The starting design is a 78-residue minibinder whose three helices rest against a mostly helical face of an anti-sigma factor antagonist from Erythrobacter. All structures and binding outcomes here are computed predictions, not measurements.

Target sequence: MTGAELDWKTEERGSALIIAPSGRVDESTADNFKTNLIEHVKAAPANAVIDLAGIDYMSSRGLRALTLAQRAGQETDTTIVLARPNETMREILAISRYDMVFRVADTIEDAIGH

Starting binder: SEEERAFRRRLIEGLEERFSAMLKEAQAAGRPVPAPSEVDFPAEPGESEEQRALRRRLGAILLEMGRDYPEDWARFFQ

Predicted structure:
Amino acid sequence: MTGAELDWKTEERGSALIIAPSGRVDESTADNFKTNLIEHVKAAPANAVIDLAGIDYMSSRGLRALTLAQRAGQETDTTIVLARPNETMREILAISRYDMVFRVADTIEDAIGH
Amino acid sequence: SEEERAFRRRLIEGLEERFSAMLKEAQAAGRPVPAPSEVDFPAEPGESEEQRALRRRLGAILLEMGRDYPEDWARFFQ
């Protein structure tokens, strides 16, 4: 079976790019998630907000993609903030300790700033 | 509910503690951590089906991280 794709939306808001994937990040979509996430982060200005409201689930390969995107953002001085995780995603971020690696915001406004 | 939140906190803490021990043991042996199919994390008495599913999901994420990305994850649990 060929790899599935996630849906992607982006929006520029001042010094931030809002990156909003939708779907499940599992074995079939993880490569698509990684590739697209890194591309969007490299194109982002000082801030990249990854809006997780459309993400139902994320595997360990999806979490790895977040790490790789952060490394890519460091090369361009782009800060990544995760926004709007659902309850399942919040627990995944907690058990993986990714809530210690990334700032996690409840709203897009909080993710962009004050 | 407060009881559900308390269960989730205990679950996360217990999984992290057990995973940390597994990681230390695997590192000492020069082997990867066990696969999710080889380990069943301990359950509390009276566990519901929903609580069991959550425990297994979170445990699997920890083990998959330790096996698939050992260099990246090992330092978080030392």
């Amino acid at each position: 079976m060929t790899g599935a794709e996630l849906d992607w939306k982006t929006e520029e808001r001042g010094s931030a790019l809002i990156i909003a994937p939708s779907g499940r990040v599992d074995e079939s979509t993880a490569d698509n998630f990684k590739t697209n996430l890194i591309e969007h982060v490299k194109a982002a200005p000082a801030n990249a907000v990854i809006d997780l409201a459309g993400i139902d689930y994320m595997s360990s390969r999806g979490l790895r993609a977040l790490t790789l995107a952060q490394r890519a953002g460091q090369e361009t001085d782009t800060t990544i903030v995760l926004a709007r995780p659902n309850e399942t995603m919040r627990e995944i971020l907690a058990i993986s300790r990714y809530d210690m690696v990334f700032r996690v915001a409840d709203t897009i406004e909080d993710a962009i700033g004050h | 509910s407060e009881e559900e939140r308390a269960f989730r906190r205990r679950l996360i803490e217990g999984l992290e503690e057990r995973f940390s021990a597994m990681l230390k043991e695997a590192q000492a042996a020069g082997r990867p951590v066990p696969a999710p199919s080889e380990v069943d994390f301990p359950a509390e008495p009276g566990e519901s089906e929903e609580q069991r599913a959550l425990r297994r999901r979170l445990g699997a994420i920890l083990l998959e991280m330790g096996r698939d990305y050992p260099e990246d994850w090992a330092r978080f649990f030392q």

The binder's Ile12, Leu15, Leu58 and Leu62 gather around target Ile95, while its Met65 and Tyr69 lie near target Ser60. Salt bridges join binder Arg8 to target Glu87 and Glu91, binder Glu16 to target Arg97, and binder Asp72 to target Arg64 and Arg71. Every mutation below is made in the binder, on the running best, which begins as this design.

## Candidate 1

Met65 to Leu and Tyr69 to Phe alter a helix 2 residue touching target Ser60, Leu63 and Ser96 and a loop residue touching target Ser60, Arg61 and Arg64. Is predicted binding stronger, weaker or unchanged?

About unchanged, so neither is kept. Leucine has methionine's partners, and phenylalanine retains target Ser60 and Arg64, suggesting that similar shapes suffice.

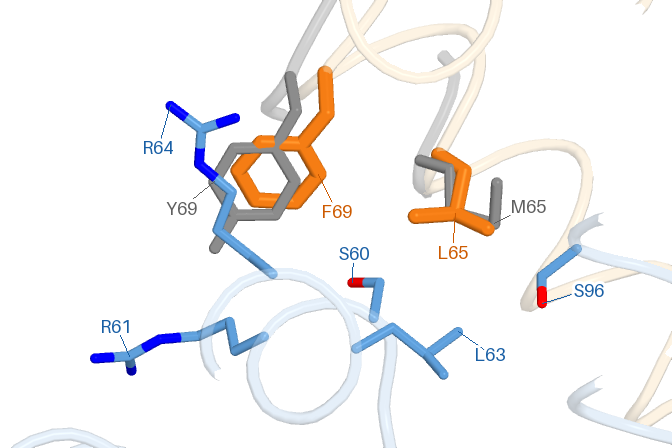
Met65 to Leu and Tyr69 to Phe, old side chains gray and new ones orange, with target Ser60, Arg61, Leu63, Arg64 and Ser96 in blue. Here and below, any dashes link polar atoms that lie close in one sampled model; the text follows the consensus of the predictions, so the two can differ.

## Candidate 2

Tyr69 to Gln replaces the ring lying against target Ser60, Arg61 and Arg64 with an amide. True or false: this is predicted to outperform the running best?

False, it is predicted to underperform. Its placement is uncertain, though lost ring packing is a plausible cause.

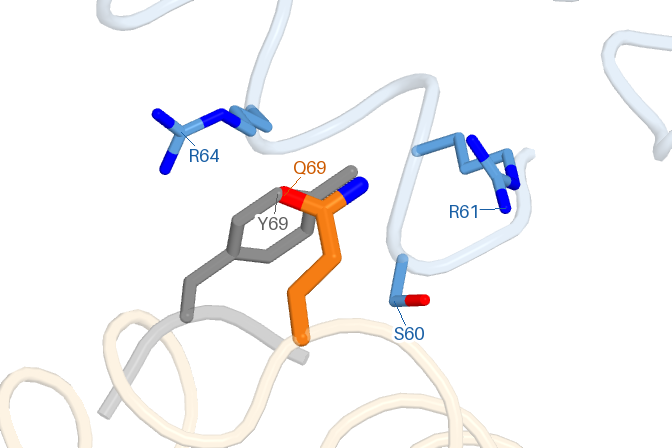
Tyr69 to Gln, beside target Ser60, Arg61 and Arg64.

## Candidate 3

Tyr69 to Met offers those same target residues a flexible, nonpolar chain. Would you expect a better or a worse binder?

Neither; the prediction is comparable, and tyrosine stays. Methionine may supply similar bulk, but there is no reliable pose to confirm it.

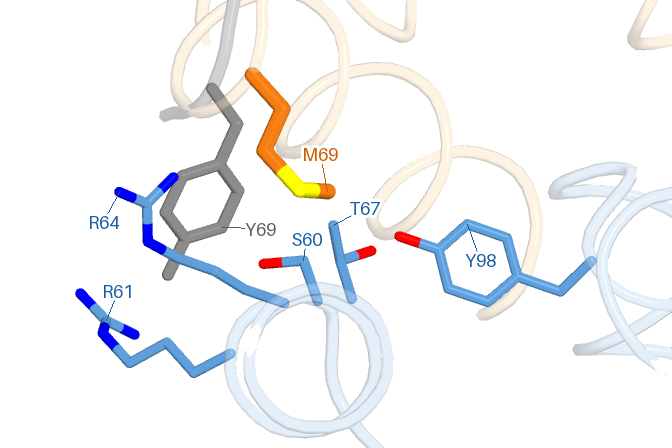
Tyr69 to Met, with target Ser60, Arg61, Arg64, Thr67 and Tyr98.

## Candidate 4

Tyr69 to Ala leaves a methyl group in place of the side chain that meets target Ser60, Arg61 and Arg64. Is modelled affinity enhanced?

No, it is diminished. The new contacts are uncertain, but alanine may be too short to replace the ring's interactions.

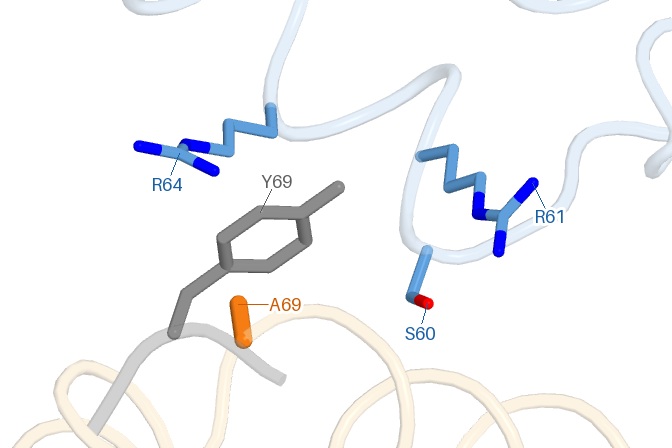
Tyr69 to Ala, near target Ser60, Arg61 and Arg64.

## Candidate 5

Leu58 to Thr shortens a helix 2 residue touching target Glu91 and Ile95, while Arg75 to Asp reverses a helix 3 charge near target Arg71. Is predicted binding diminished?

Yes, and no dependable pose emerges. Lost nonpolar packing may outweigh any relief of charge repulsion, though the two effects cannot be separated.

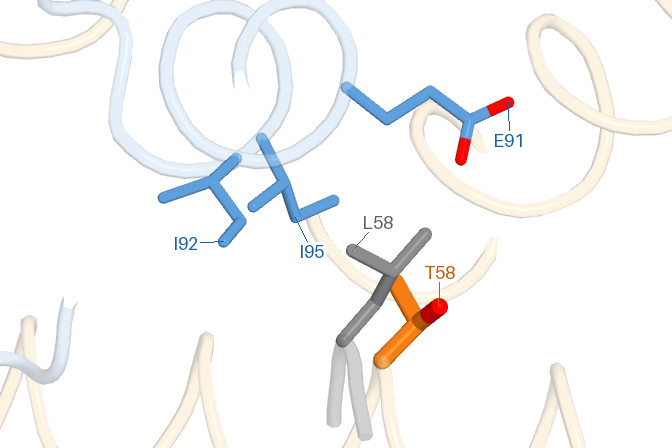
Leu58 to Thr, laid onto the earlier design's pose, with target Glu91, Ile92 and Ile95.

## Candidate 6

Arg57 to Phe changes a helix 2 residue that grazes target Tyr57, and Tyr69 to Asp removes the ring beside target Ser60, Arg61 and Arg64. Would ordering this pair give a better binder?

No, a worse one is predicted. With its placement unresolved, contacts cannot say which mutation is responsible.

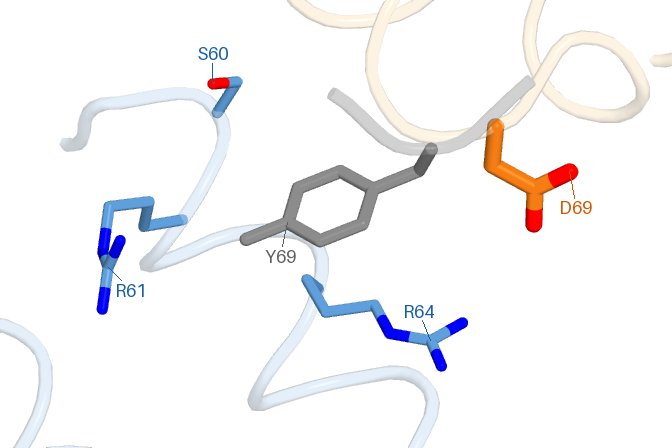
Tyr69 to Asp, overlaid on the earlier design's pose, with target Ser60, Arg61 and Arg64.

## Candidate 7

Glu16 to Gln neutralizes a helix 1 residue that rests on target Ile95 and forms a salt bridge with target Arg97. Does it belong under stronger, weaker or no change?

Far stronger in the prediction, and it becomes the running best. Gln16 hydrogen-bonds to the backbone of target Ala94 and Ile95 while lying against Arg97. Unlike glutamate, its amide can donate hydrogen bonds to backbone carbonyls, which probably more than repays the lost salt bridge.

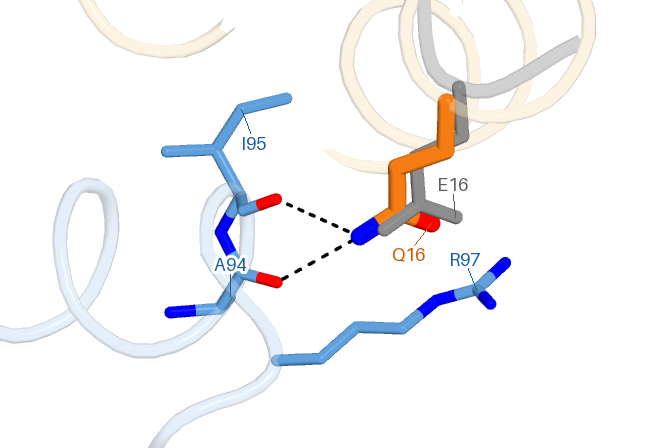
Glu16 to Gln, with target Ala94, Ile95 and Arg97.

## Candidate 8

In helix 2, Arg57 to Glu reverses a charge now skimming target Glu91, and Leu62 to Val trims a residue touching target Ile95. True or false: the pair would beat the running best?

False, it is predicted to fall far short. Val62 still reaches target Ile95 and Glu57 brushes target Tyr57, but binder Gln16 loses its hydrogen bond to Ile95 as nearby packing shifts. Either mutation could be unsettling the fit.

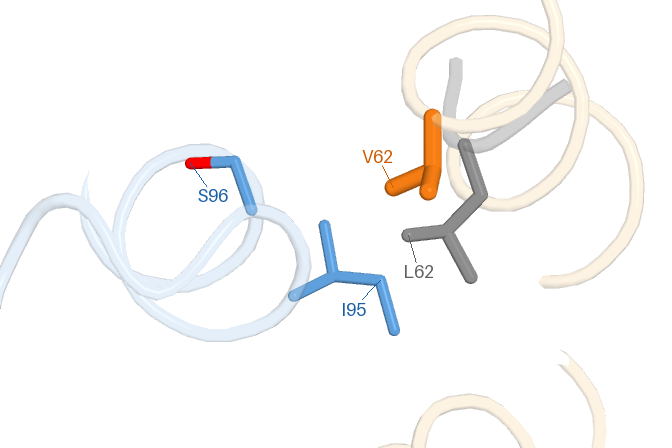
Leu62 to Val, beside target Ile95 and Ser96.

## Candidate 9

Asp40 to Glu lengthens a loop residue with no lasting target contact. Phe76 to Ile changes a helix 3 residue that touches target Tyr98 and Val101 and makes a backbone hydrogen bond to Arg97. Could you judge whether the binder gets better or worse?

Better, by prediction, and both mutations carry forward. Ile76 nestles against target Arg97, Tyr98 and Val101 without that hydrogen bond, while Glu40 remains unengaged. The branched chain may fit this patch better, though neither mutation is tested alone.

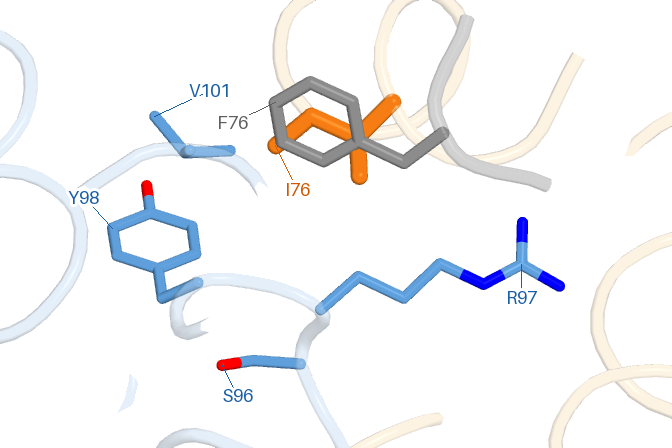
Phe76 to Ile, with target Ser96, Arg97, Tyr98 and Val101.

## Candidate 10

Leu58 to Lys and Ile61 to His put polar groups into helix 2, where the leucine touches target Glu91 and Ile95 and the isoleucine touches target Ile92. Does the candidate show enhanced affinity?

No, computed affinity is greatly diminished. Lys58 forms a salt bridge with target Glu91 but leaves Ile95. His61 touches target Tyr57 and Ile92 and hydrogen-bonds to the backbone of target Met58. These polar gains apparently cannot replace nonpolar cover over the target's isoleucines.

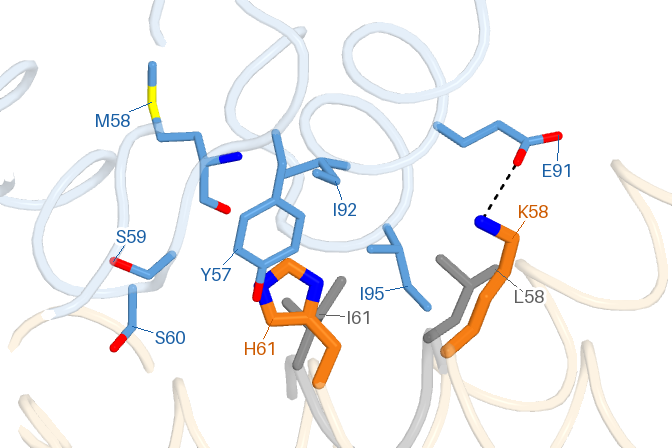
Leu58 to Lys and Ile61 to His, with target residues including Tyr57, Met58, Glu91, Ile92 and Ile95.

## Candidate 11

Ile12 to Trp enlarges a helix 1 residue against target Ala94 and Ile95, and Ile61 to Val shrinks one against target Ile92. Is modelled binding diminished?

Yes, sharply, and the pose is uncertain. Crowding at position 12, a gap at 61, or both could be responsible.

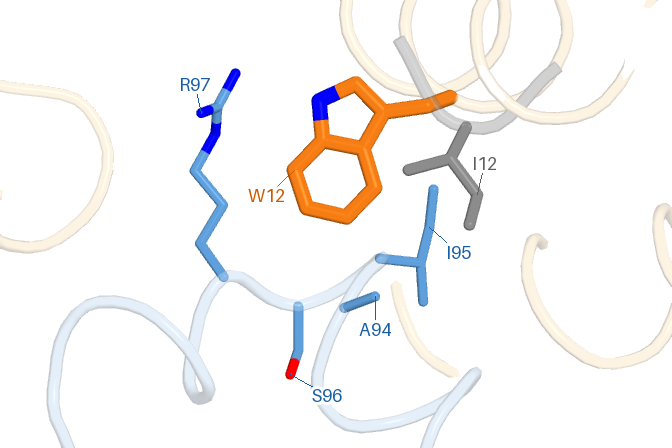
Ile12 to Trp, with target Ala94, Ile95, Ser96 and Arg97.

## Candidate 12

Ile12 to Tyr brings a ring to the contact with target Ala94 and Ile95, while Glu64 to Gln neutralizes a helix 2 residue scarcely reaching target Ser60. Would ordering this give a better binder?

No, it is expected to be worse. Both residues keep their partners, so the contacts do not explain the decline.

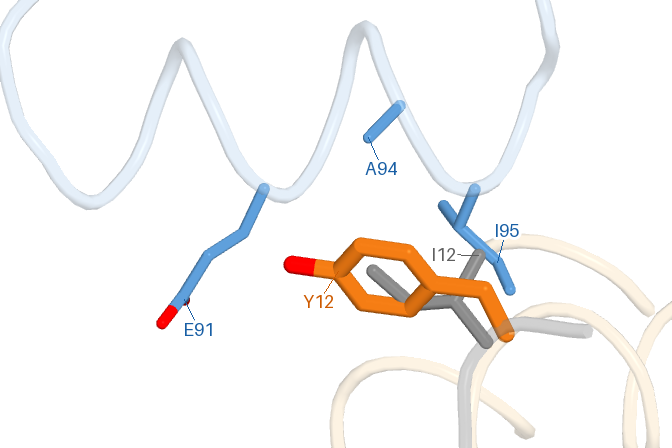
Ile12 to Tyr, near target Glu91, Ala94 and Ile95.

## Candidate 13

Glu47 to Met and Ser48 to Thr alter loop residues with no persistent hold on the target. Which bin fits: stronger, weaker or no change?

Stronger, as modelled, and both join the running best. Neither new residue engages the target. Elsewhere, packing shifts both ways: binder Met65 gains target Tyr98, for instance, while binder Trp73 loses target Leu63. An indirect effect through the loop is possible, but the contacts give no clear cause.

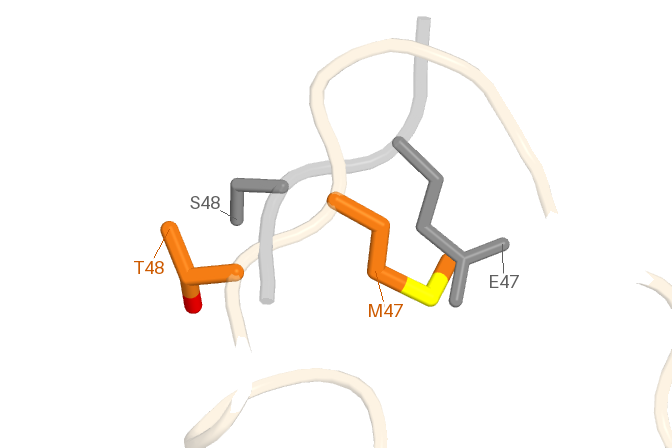
Glu47 to Met and Ser48 to Thr, with no target residue near enough to draw.

## Candidate 14

In helix 3, Asp72 to His replaces a salt-bridge partner of target Arg64, and Ile76 to Thr changes the residue against target Arg97, Tyr98 and Val101. True or false: this would outperform the running best?

False, it is predicted to do far worse. His72 touches target Tyr98 and hydrogen-bonds to the backbone of Ser96. Thr76 keeps only target Arg97, adding a backbone hydrogen bond. Losing the salt bridge and nonpolar packing together probably outweighs those gains.

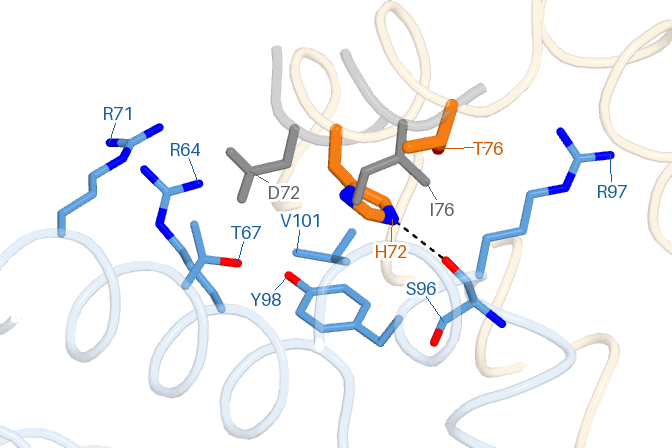
Asp72 to His and Ile76 to Thr, with target residues including Arg64, Ser96, Arg97, Tyr98 and Val101.

## Candidate 15

Tyr69 to Asp, this time alone, removes a ring now touching target Ser60 and Arg64. Would you call the result a better or a worse binder?

Far worse, according to the prediction. No trustworthy pose is available, but aspartate may be unable to compensate for the ring in these surroundings.

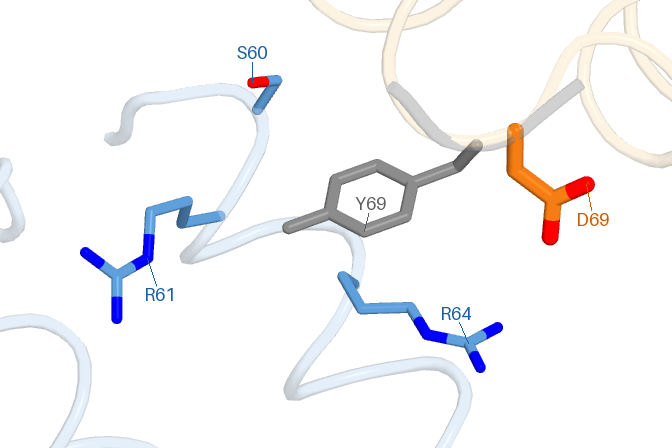
Tyr69 to Asp, placed on the earlier design's pose, with target Ser60, Arg61 and Arg64.

## Candidate 16

Tyr69 to Asp again removes the ring against target Ser60 and Arg64, now alongside Trp73 to Ala at a helix 3 position lacking steady target contact. Is predicted affinity enhanced?

No, it is comparable, and the running best stays. Asp69 forms a salt bridge with target Arg64, binder Asp68 gains a hydrogen bond to target Ser60, and Ala73 remains unengaged. Removing tryptophan thus offsets the cost of Asp69 alone, perhaps by letting the loop settle differently.

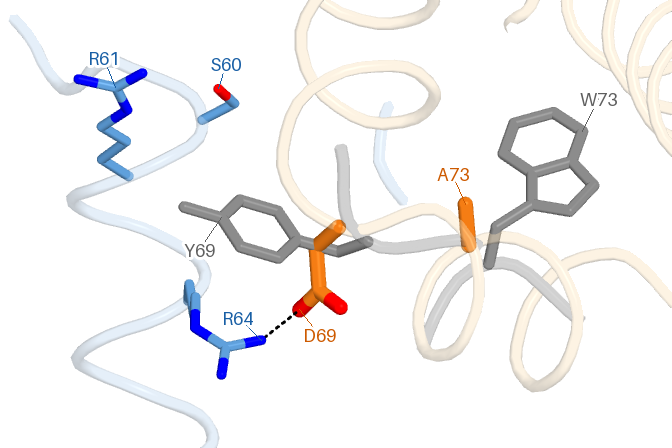
Tyr69 to Asp and Trp73 to Ala, with target Ser60, Arg61 and Arg64.

## What does this target want?

The overall best is candidate 13, predicted to bind far better than the start. It carries Glu16 to Gln, Asp40 to Glu, Glu47 to Met, Ser48 to Thr and Phe76 to Ile.

Its sequence: SEEERAFRRRLIEGLQERFSAMLKEAQAAGRPVPAPSEVEFPAEPGMTEEQRALRRRLGAILLEMGRDYPEDWARIFQ

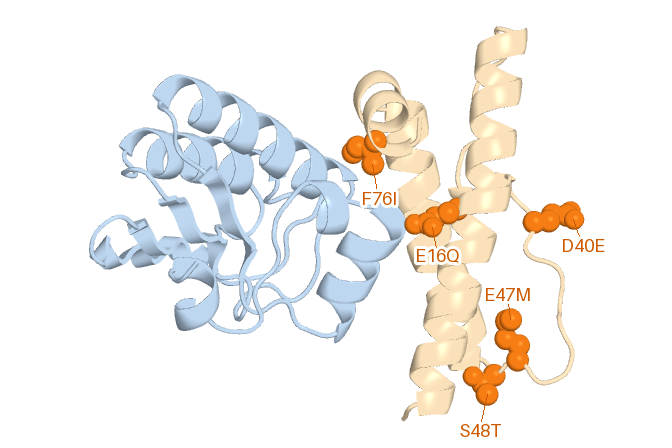
The whole final complex, target pale blue and binder pale orange, with side chains that differ from the start as orange spheres.

The predictions favor leucine and isoleucine at binder positions 12, 15, 58, 61 and 62, covering target Ile92, Ala94 and Ile95. Beside them they favor glutamine at 16, bonded to the target backbone, the only improvement on a running best traced to a single mutation.

They also favor binder Ile76 against target Tyr98 and Val101, with binder Asp72 paired to target Arg64, though that evidence comes from double mutations. Binder Arg8 keeps its salt bridges to target Glu87 and Glu91 but is never varied. Position 69 accepts tyrosine, methionine or, alongside Leu65, phenylalanine, while aspartate holds level only with Ala73.

The predictions discourage glutamine or alanine at 69, and candidates with large rings at 12 or with smaller or polar residues at 58, 61 and 62, or threonine at 76. New polar bonds do not appear to make up for lost packing on these nonpolar patches.